# Side-chain substitutions in a minibinder against a Defence against restriction A domain

The target was a bacterial Defence against restriction A C-terminal domain-containing protein, and the sequence used may represent a single domain of it.

Target sequence: MLKFAIKNAYYGGKTIGYLYYDEHREEYEIEVPKTVKSYEAPPIISDFIKKSQYRVGKEWSYRWVSQRVTPPERQNIGQILKANQMTEYDAFQFLVKNEGRSCQDECYIEKVEG

The site consisted mainly of target loops, which faced the second and third helices of an 85-residue minibinder.

Starting binder: QNLIEIVLVKELKKIKILLKSYIDKHDFKDQKQKKQLEVVYSFIDKKIQRVKDLFSNYGDEPITIKEAGGILYNLISEIQSIINQ

Modelled complex:
């Protein structure tokens, strides 16, 4: 189980959640500290906070990840994989290489060493 | 030259100008609110550059028209959320 802090650059890199990745199942989960306000969190995560839900299940966590990485359906995906030294599509590798950044918000991820 | 890119970049620049005008002209009672808006303002050029990078680096449609609307909507919502907090 790998752990990443989800940080929001708008708030000085405040940790607004934790992304967990199960390498064996290739599944994600997001946990949000109860002290985080909905306006501090990116889309999807903010919606869960508004409903007083501080755990995002595997389906919506995968959707949050997917909006931040190159989709597998991209026409030139083979060229993109080669440029990134990848032999097959792996959304997690794209996520880590790009630090989870997106045009949709100013959030990013940082690995939690432990 | 992609039309989605041209329009998206143009609209982000308009938001940047409007936000700066708001920050400069509004009488802020809460300086924390002003500082939060200044931070958002400081990131808009980075967002524009990320958009341009996606169109230069990825295929025919790295950002769909729906996603472009989402980018604009999310930025306006972030600004509005700060104003209304």
């Amino acid at each position: 189980m790998l752990k990443f802090a989800i940080k929001n650059a708008y708030y000085g890199g405040k940790t607004i959640g934790y992304l967990y990745y199960d390498e064996h199942r290739e599944e994600y989960e997001i946990e949000v500290p109860k002290t985080v306000k909905s306006y501090e969190a990116p889309p999807i995560i903010s919606d869960f906070i508004k409903k007083s839900q501080y755990r995002v299940g595997k389906e919506w966590s995968y959707r949050w990840v997917s909006q931040r990485v190159t989709p597998p359906e991209r026409q030139n995906i083979g060229q993109i994989l080669k440029a990134n030294q990848m032999t097959e599509y792996d959304a997690f590798q794209f996520l880590v290489k790009n630090e989870g950044r997106s045009c949709q918000d100013e959030c990013y991820i940082e690995k939690v060493e432990g | 030259q992609n039309l989605i890119e041209i329009v998206l970049v143009k609209e982000l620049k308009k938001i940047k100008i409007l936000l700066k005008s708001y920050i400069d002209k509004h009488d802020f009672k809460d300086q924390k609110q002003k500082k939060q808006l200044e931070v958002v303002y400081s990131f808009i050029d980075k967002k524009i550059q990320r958009v341009k990078d996606l169109f230069s680096n990825y295929g025919d449609e790295p950002i769909t028209i729906k996603e472009a609307g989402g980018i604009l909507y999310n930025l306006i919502s972030e600004i509005q959320s700060i104003i209304n907090q």

On one target loop, Tyr10 packed against binder Val39, Val40, Phe43 and Glu78. On another, Cys103 and Gln104 lay against binder Ile71, while Glu106 formed salt bridges with binder Lys47 and Arg50.

All structures and binding changes described here were computed, not measured. Each mutant was built on and compared with the baseline, meaning the best design up to that point. Substitutions always refer to the binder.

1. When Pro62Tyr was modeled, the stability of the complex was essentially unaffected. In helix 3, the proline had only grazed target Arg74. The tyrosine packed against that residue and formed a backbone hydrogen bond with it, while binder Tyr58 gained a backbone hydrogen bond to target Asn76. These added contacts brought no clear benefit, and the proline stayed.

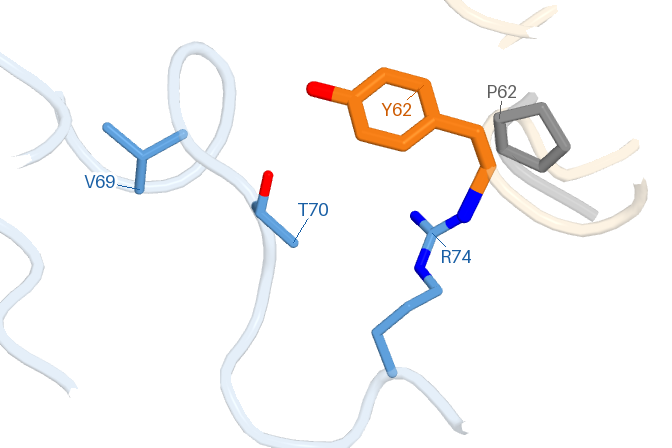
Pro62Tyr, with the old side chain in gray, the new one in orange, and target Val69, Thr70 and Arg74 in blue. These views use one predicted model apiece and draw its polar contacts as dashes; some don't hold up in repeat predictions, and the text doesn't count them.

2. Under Val40Leu, predicted affinity fell sharply. The valine in helix 2 had packed against target Tyr10, whereas the mutant could not be placed reliably on the target. Leucine is also hydrophobic, but it is longer and branches farther from the backbone, so it may have fitted poorly beside the ring.

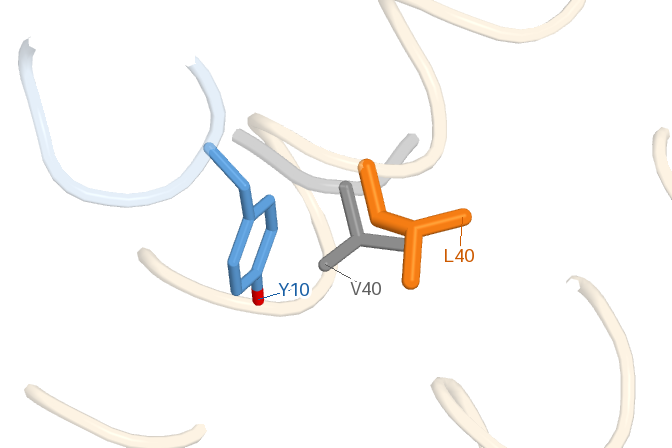
Val40Leu beside target Tyr10.

3. Following Phe43His and Glu67Asp, the binder was expected to bind far less tightly. Phe43 in helix 2 had rested against target Ala9, Tyr10 and Glu106, while Glu67 in helix 3 had just brushed target Gln104. No dependable bound arrangement emerged for the mutant. The smaller, more polar ring at position 43 seemed the likelier cause, but the two effects could not be separated.

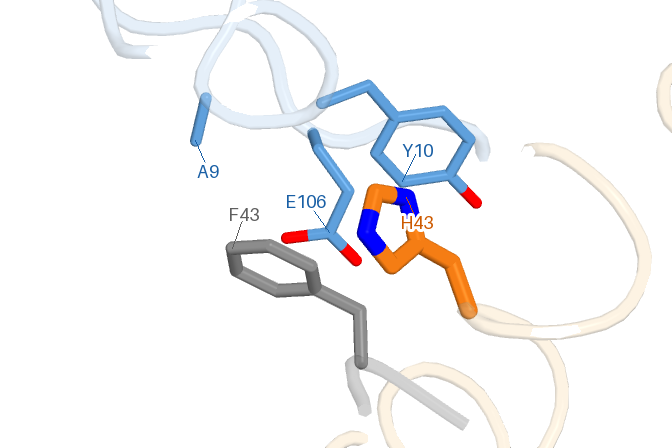
Phe43His with target Ala9, Tyr10 and Glu106.

4. When Lys35Asn was modeled, the complex was about as stable as before. Neither side chain at this helix 2 position made lasting contact with the target, which probably explains why removing the positive charge mattered little. The baseline was kept.

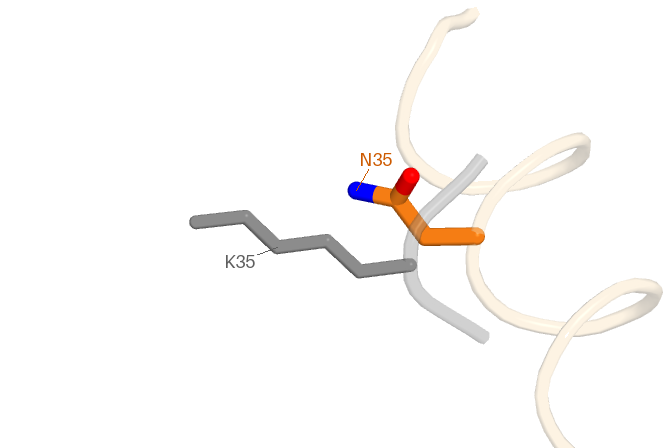
Lys35Asn, with no target residue near enough to be drawn.

5. Under Phe43Pro, computed affinity dropped steeply, and the binder's placement became uncertain. The substitution removed the ring that had packed against target Ala9, Tyr10 and Glu106. Proline also lacks the backbone amide hydrogen needed for helical hydrogen bonding, so it may have distorted helix 2.

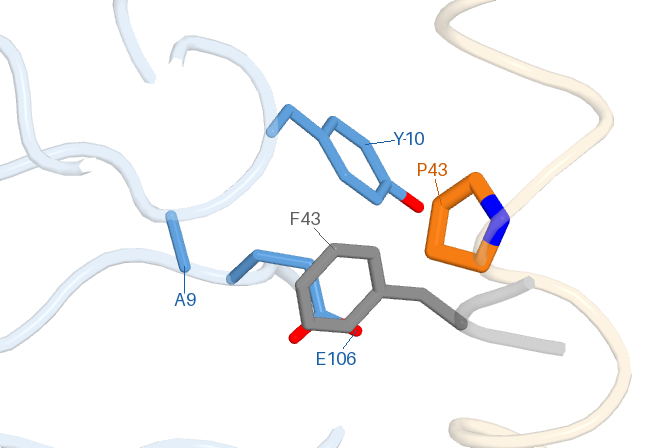
Phe43Pro near target Ala9, Tyr10 and Glu106.

6. Following Phe43Arg, the binder was predicted to hold the target much more weakly. A flexible, charged side chain replaced the ring beside target Tyr10, and again no reliable complex was found. Together with the histidine and proline mutants, this suggested that the position suited a large, nonpolar aromatic group.

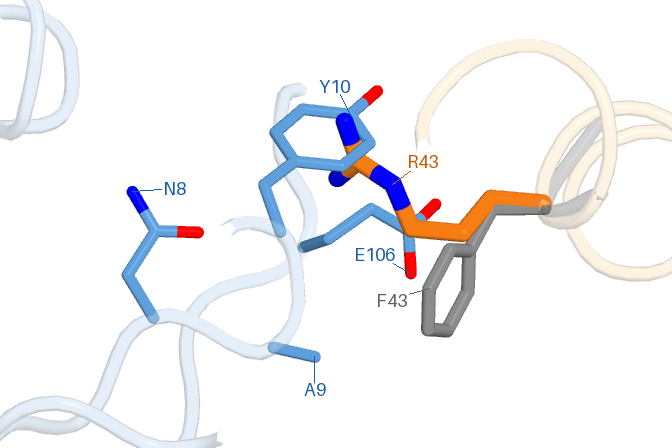
Phe43Arg, overlaid on the earlier design's pose, with target Asn8, Ala9, Tyr10 and Glu106.

7. Modeling Gln80Glu left the stability of the complex about the same. Neither glutamine nor glutamate at this helix 3 position engaged the target consistently, so the new negative charge apparently had little to act on. The starting design remained the baseline.

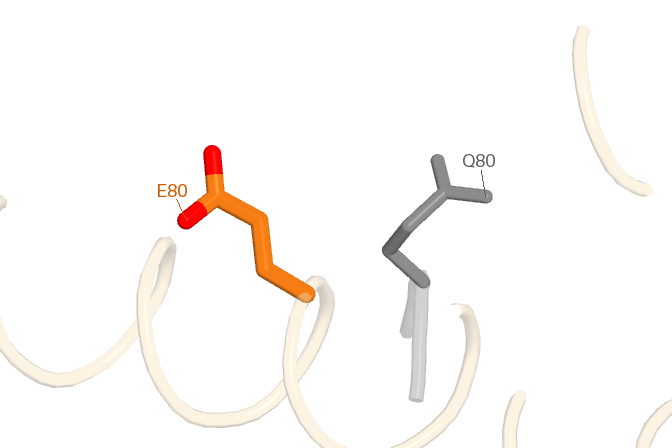
Gln80Glu, with no target residue within drawing range.

8. Under Glu78Gln, predicted affinity rose greatly. The glutamate in helix 3 had packed against target Tyr10 and hydrogen-bonded to it. Glutamine kept the packing but bonded instead to target Tyr11 and the backbone of target Tyr39. Its amide is similar in size to a carboxylate, but is neutral and can donate hydrogen bonds as well as accept them, which plausibly suited these tyrosine-rich surroundings. This mutant became the baseline.

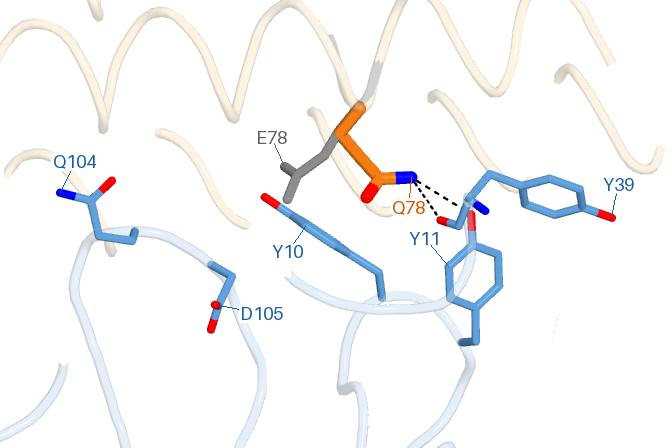
Glu78Gln among target Tyr10, Tyr11, Tyr39, Gln104 and Asp105.

9. Following Leu54Ser, the binder was expected to bind less tightly. The leucine in helix 2 had lightly touched target Cys103, and serine made no persistent contact. So small a change at the interface hardly explained the result, although leucine may also have supported the binder's own helices.

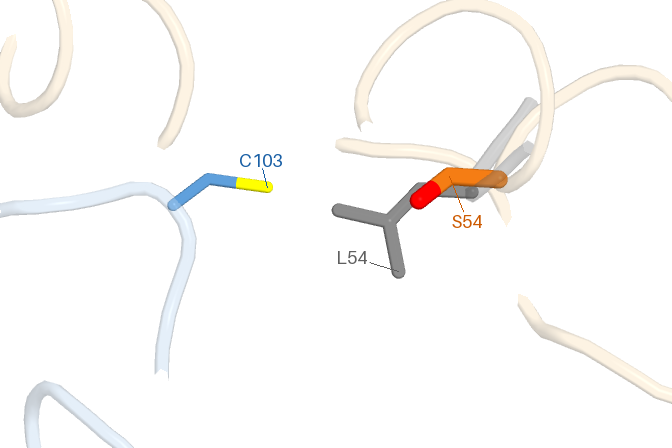
Leu54Ser near target Cys103.

10. When Arg50Glu and Leu75Val were modeled together, the complex was strongly destabilized. In the baseline, Arg50 of helix 2 only skimmed target Arg101, Ser102 and Cys103. Glutamate packed against Cys103 but brought its negative charge close to target Glu106. Position 75 in helix 3 grazed target Tyr10 both before and after. Elsewhere, some packing was gained, but binder Asn74 lost its hydrogen bond to target Gln104. Charge repulsion was a plausible cause, though neither substitution was tested alone.

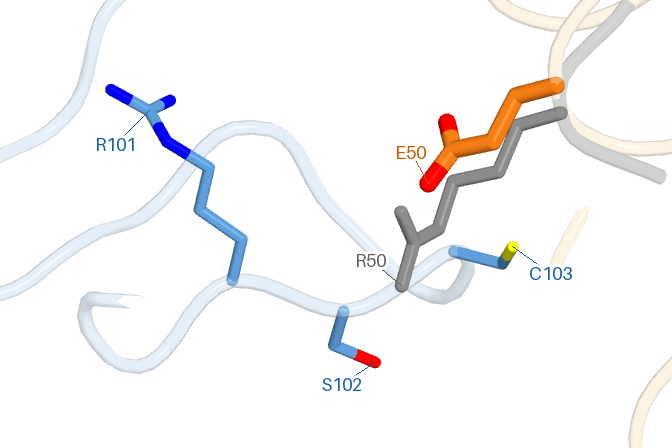
Arg50Glu with target Arg101, Ser102 and Cys103.

11. Under Val40Thr, computed affinity moved downward. Threonine has nearly the shape of valine and still packed against target Tyr10, but it replaces a methyl group with a hydroxyl that may have been costly to bury. Taken with Val40Leu, this suggested that the position needed both compact size and nonpolar character.

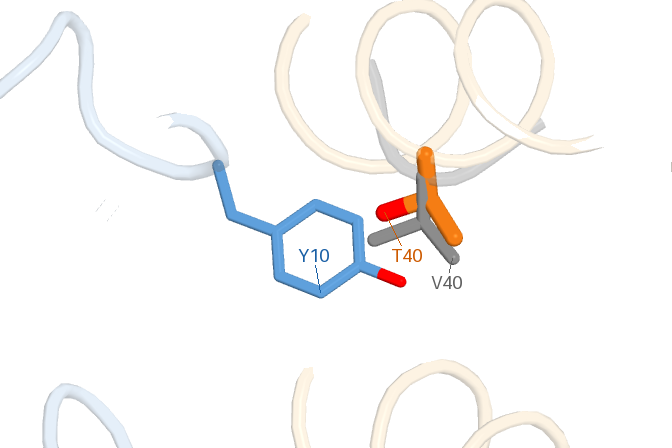
Val40Thr beside target Tyr10.

12. Following Ile71Tyr, the binder was predicted to bind far less tightly. Both side chains packed from helix 3 against target Cys103 and Gln104, but the backbone hydrogen bonds from binder positions 71 and 67 to Gln104 disappeared. Binder Lys47 also switched its hydrogen bond from the target Cys103 backbone to target Tyr10. The bulky ring probably disturbed the fit against this loop.

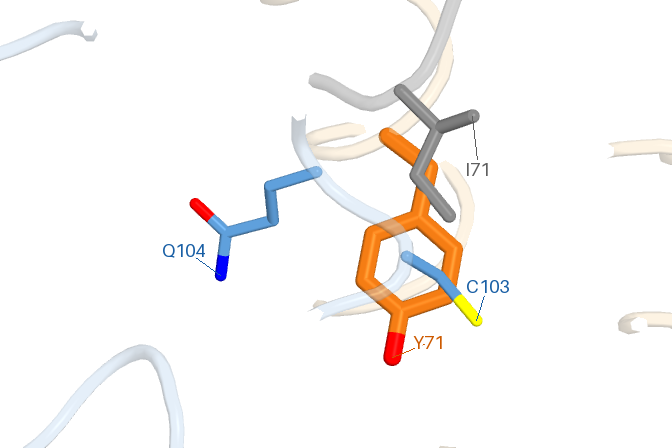
Ile71Tyr with target Cys103 and Gln104.

13. When Lys13Gln and Arg50Asn were modeled, the complex was destabilized. Position 13 in helix 1 had no sustained target contact in either form. Asn50 retained only a glancing contact with target Cys103, and binder Lys46 now lay near the like-charged target Arg101. Losing arginine's reach and charge near the acidic end of this loop may have mattered, but an effect of Lys13Gln could not be excluded.

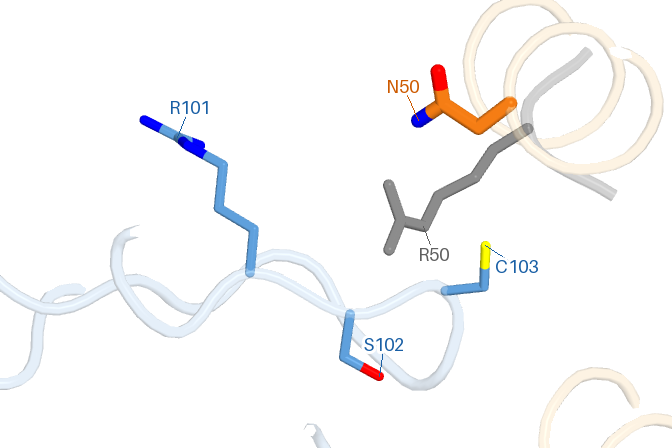
Arg50Asn near target Arg101, Ser102 and Cys103.

14. Under Gln78Arg, predicted affinity fell a long way. Arginine preserved the packing against target Tyr10 and the hydrogen bonds to target Tyr11 and the Tyr39 backbone, and even added packing against Tyr11. The contacts therefore did not explain the loss. Since glutamine outperformed both glutamate and arginine, this spot may have disfavored a partly buried charge of either sign.

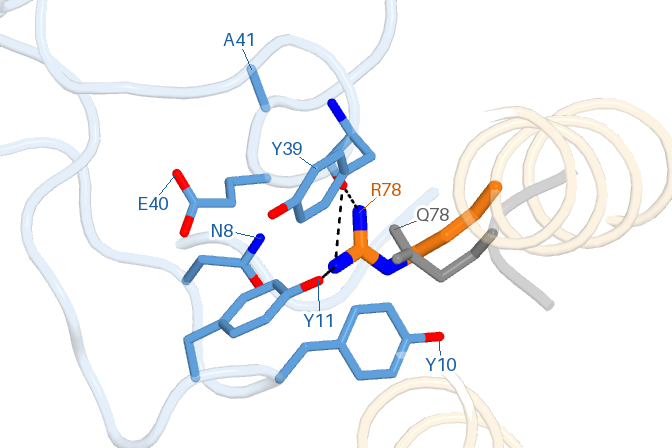
Gln78Arg among target Asn8, Tyr10, Tyr11, Tyr39, Glu40 and Ala41.

15. Following Ile63Ser, the binder was expected to bind more tightly. The isoleucine, early in helix 3, had no regular partner on the target, whereas serine hydrogen-bonded to target Arg74. Binder Tyr58 shifted from target Ile80 to Arg74, binder Arg50 took over the bond to the target Cys103 backbone, and binder Lys47 bonded to target Tyr10 instead. Binder Glu67 lost its backbone bond to target Gln104. A small polar residue may thus have helped both directly and by letting the interface resettle. Ser63 joined Gln78 in the baseline.

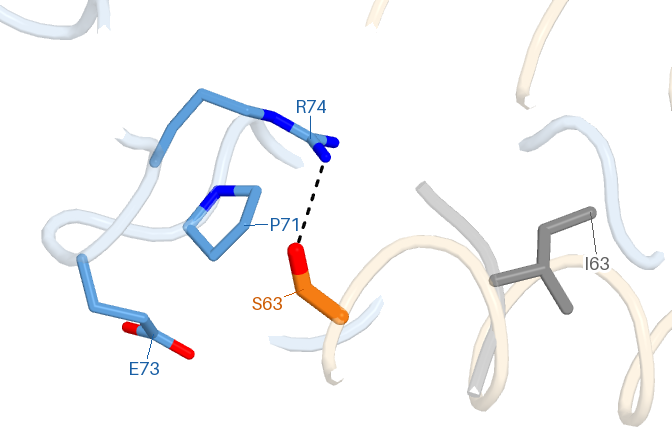
Ile63Ser, with the old binder overlaid on the new pose, near target Pro71, Glu73 and Arg74.

16. When Ile71Val and Ser77Tyr were modeled together, the complex was stabilized. Valine maintained the packing against target Cys103 and Gln104. Farther along helix 3, Ser77 had made no lasting contact, but tyrosine packed against target Pro43 and Ser46 and hydrogen-bonded to Ser46 and Asp47 in a target helix. Among other shifts, binder Tyr73 also met Pro43, binder Arg50 bonded to the target Asp105 backbone, and binder Ser63 exchanged its bond to target Arg74 for packing against target Pro71. Tyrosine's longer reach was a plausible source of the gain, although its effect was not isolated. Both substitutions were kept.

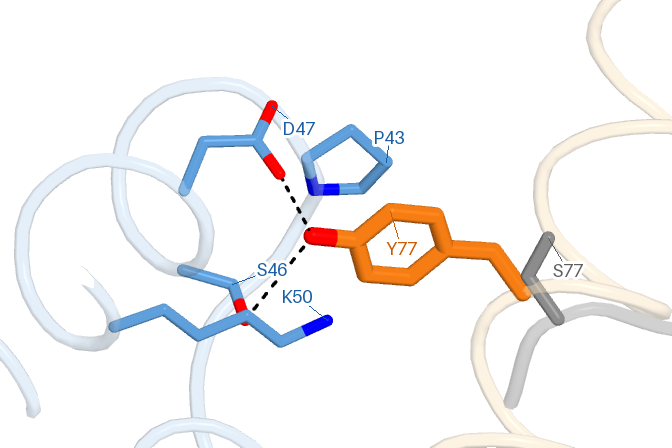
Ser77Tyr with target Pro43, Ser46, Asp47 and Lys50.

The best design overall was mutant 16, which carried Ile63Ser, Ile71Val, Ser77Tyr and Glu78Gln. It was predicted to bind far better than the starting binder, and its interface was modeled with confidence.

Final binder: QNLIEIVLVKELKKIKILLKSYIDKHDFKDQKQKKQLEVVYSFIDKKIQRVKDLFSNYGDEPSTIKEAGGVLYNLIYQIQSIINQ

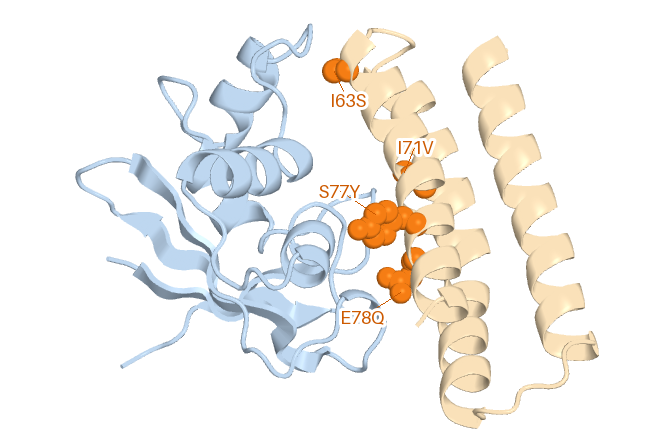
The whole final complex, with the target in pale blue, the binder in pale orange, and side chains that differ from the start as orange spheres.

Around target Tyr10, the predictions favored a compact nonpolar valine at binder position 40, a phenylalanine ring at 43, and a neutral glutamine at 78 that could bond to target Tyr11 and the Tyr39 backbone. Along the target loop from Cys103 to Glu106, they favored designs with positively charged Lys47 and Arg50, hydrophobic Leu54, and a modest aliphatic side chain at 71. A small polar residue suited position 63, and tyrosine at 77, tested only alongside Val71, extended the interface to target Ser46 and Asp47.

The predictions disfavored extra length or polarity at binder position 40, loss of the phenyl ring at 43, serine at 54, a bulky ring at 71, and either charge at 78. Both double mutants that removed Arg50 also lost predicted affinity, especially the one that placed a negative charge beside target Glu106.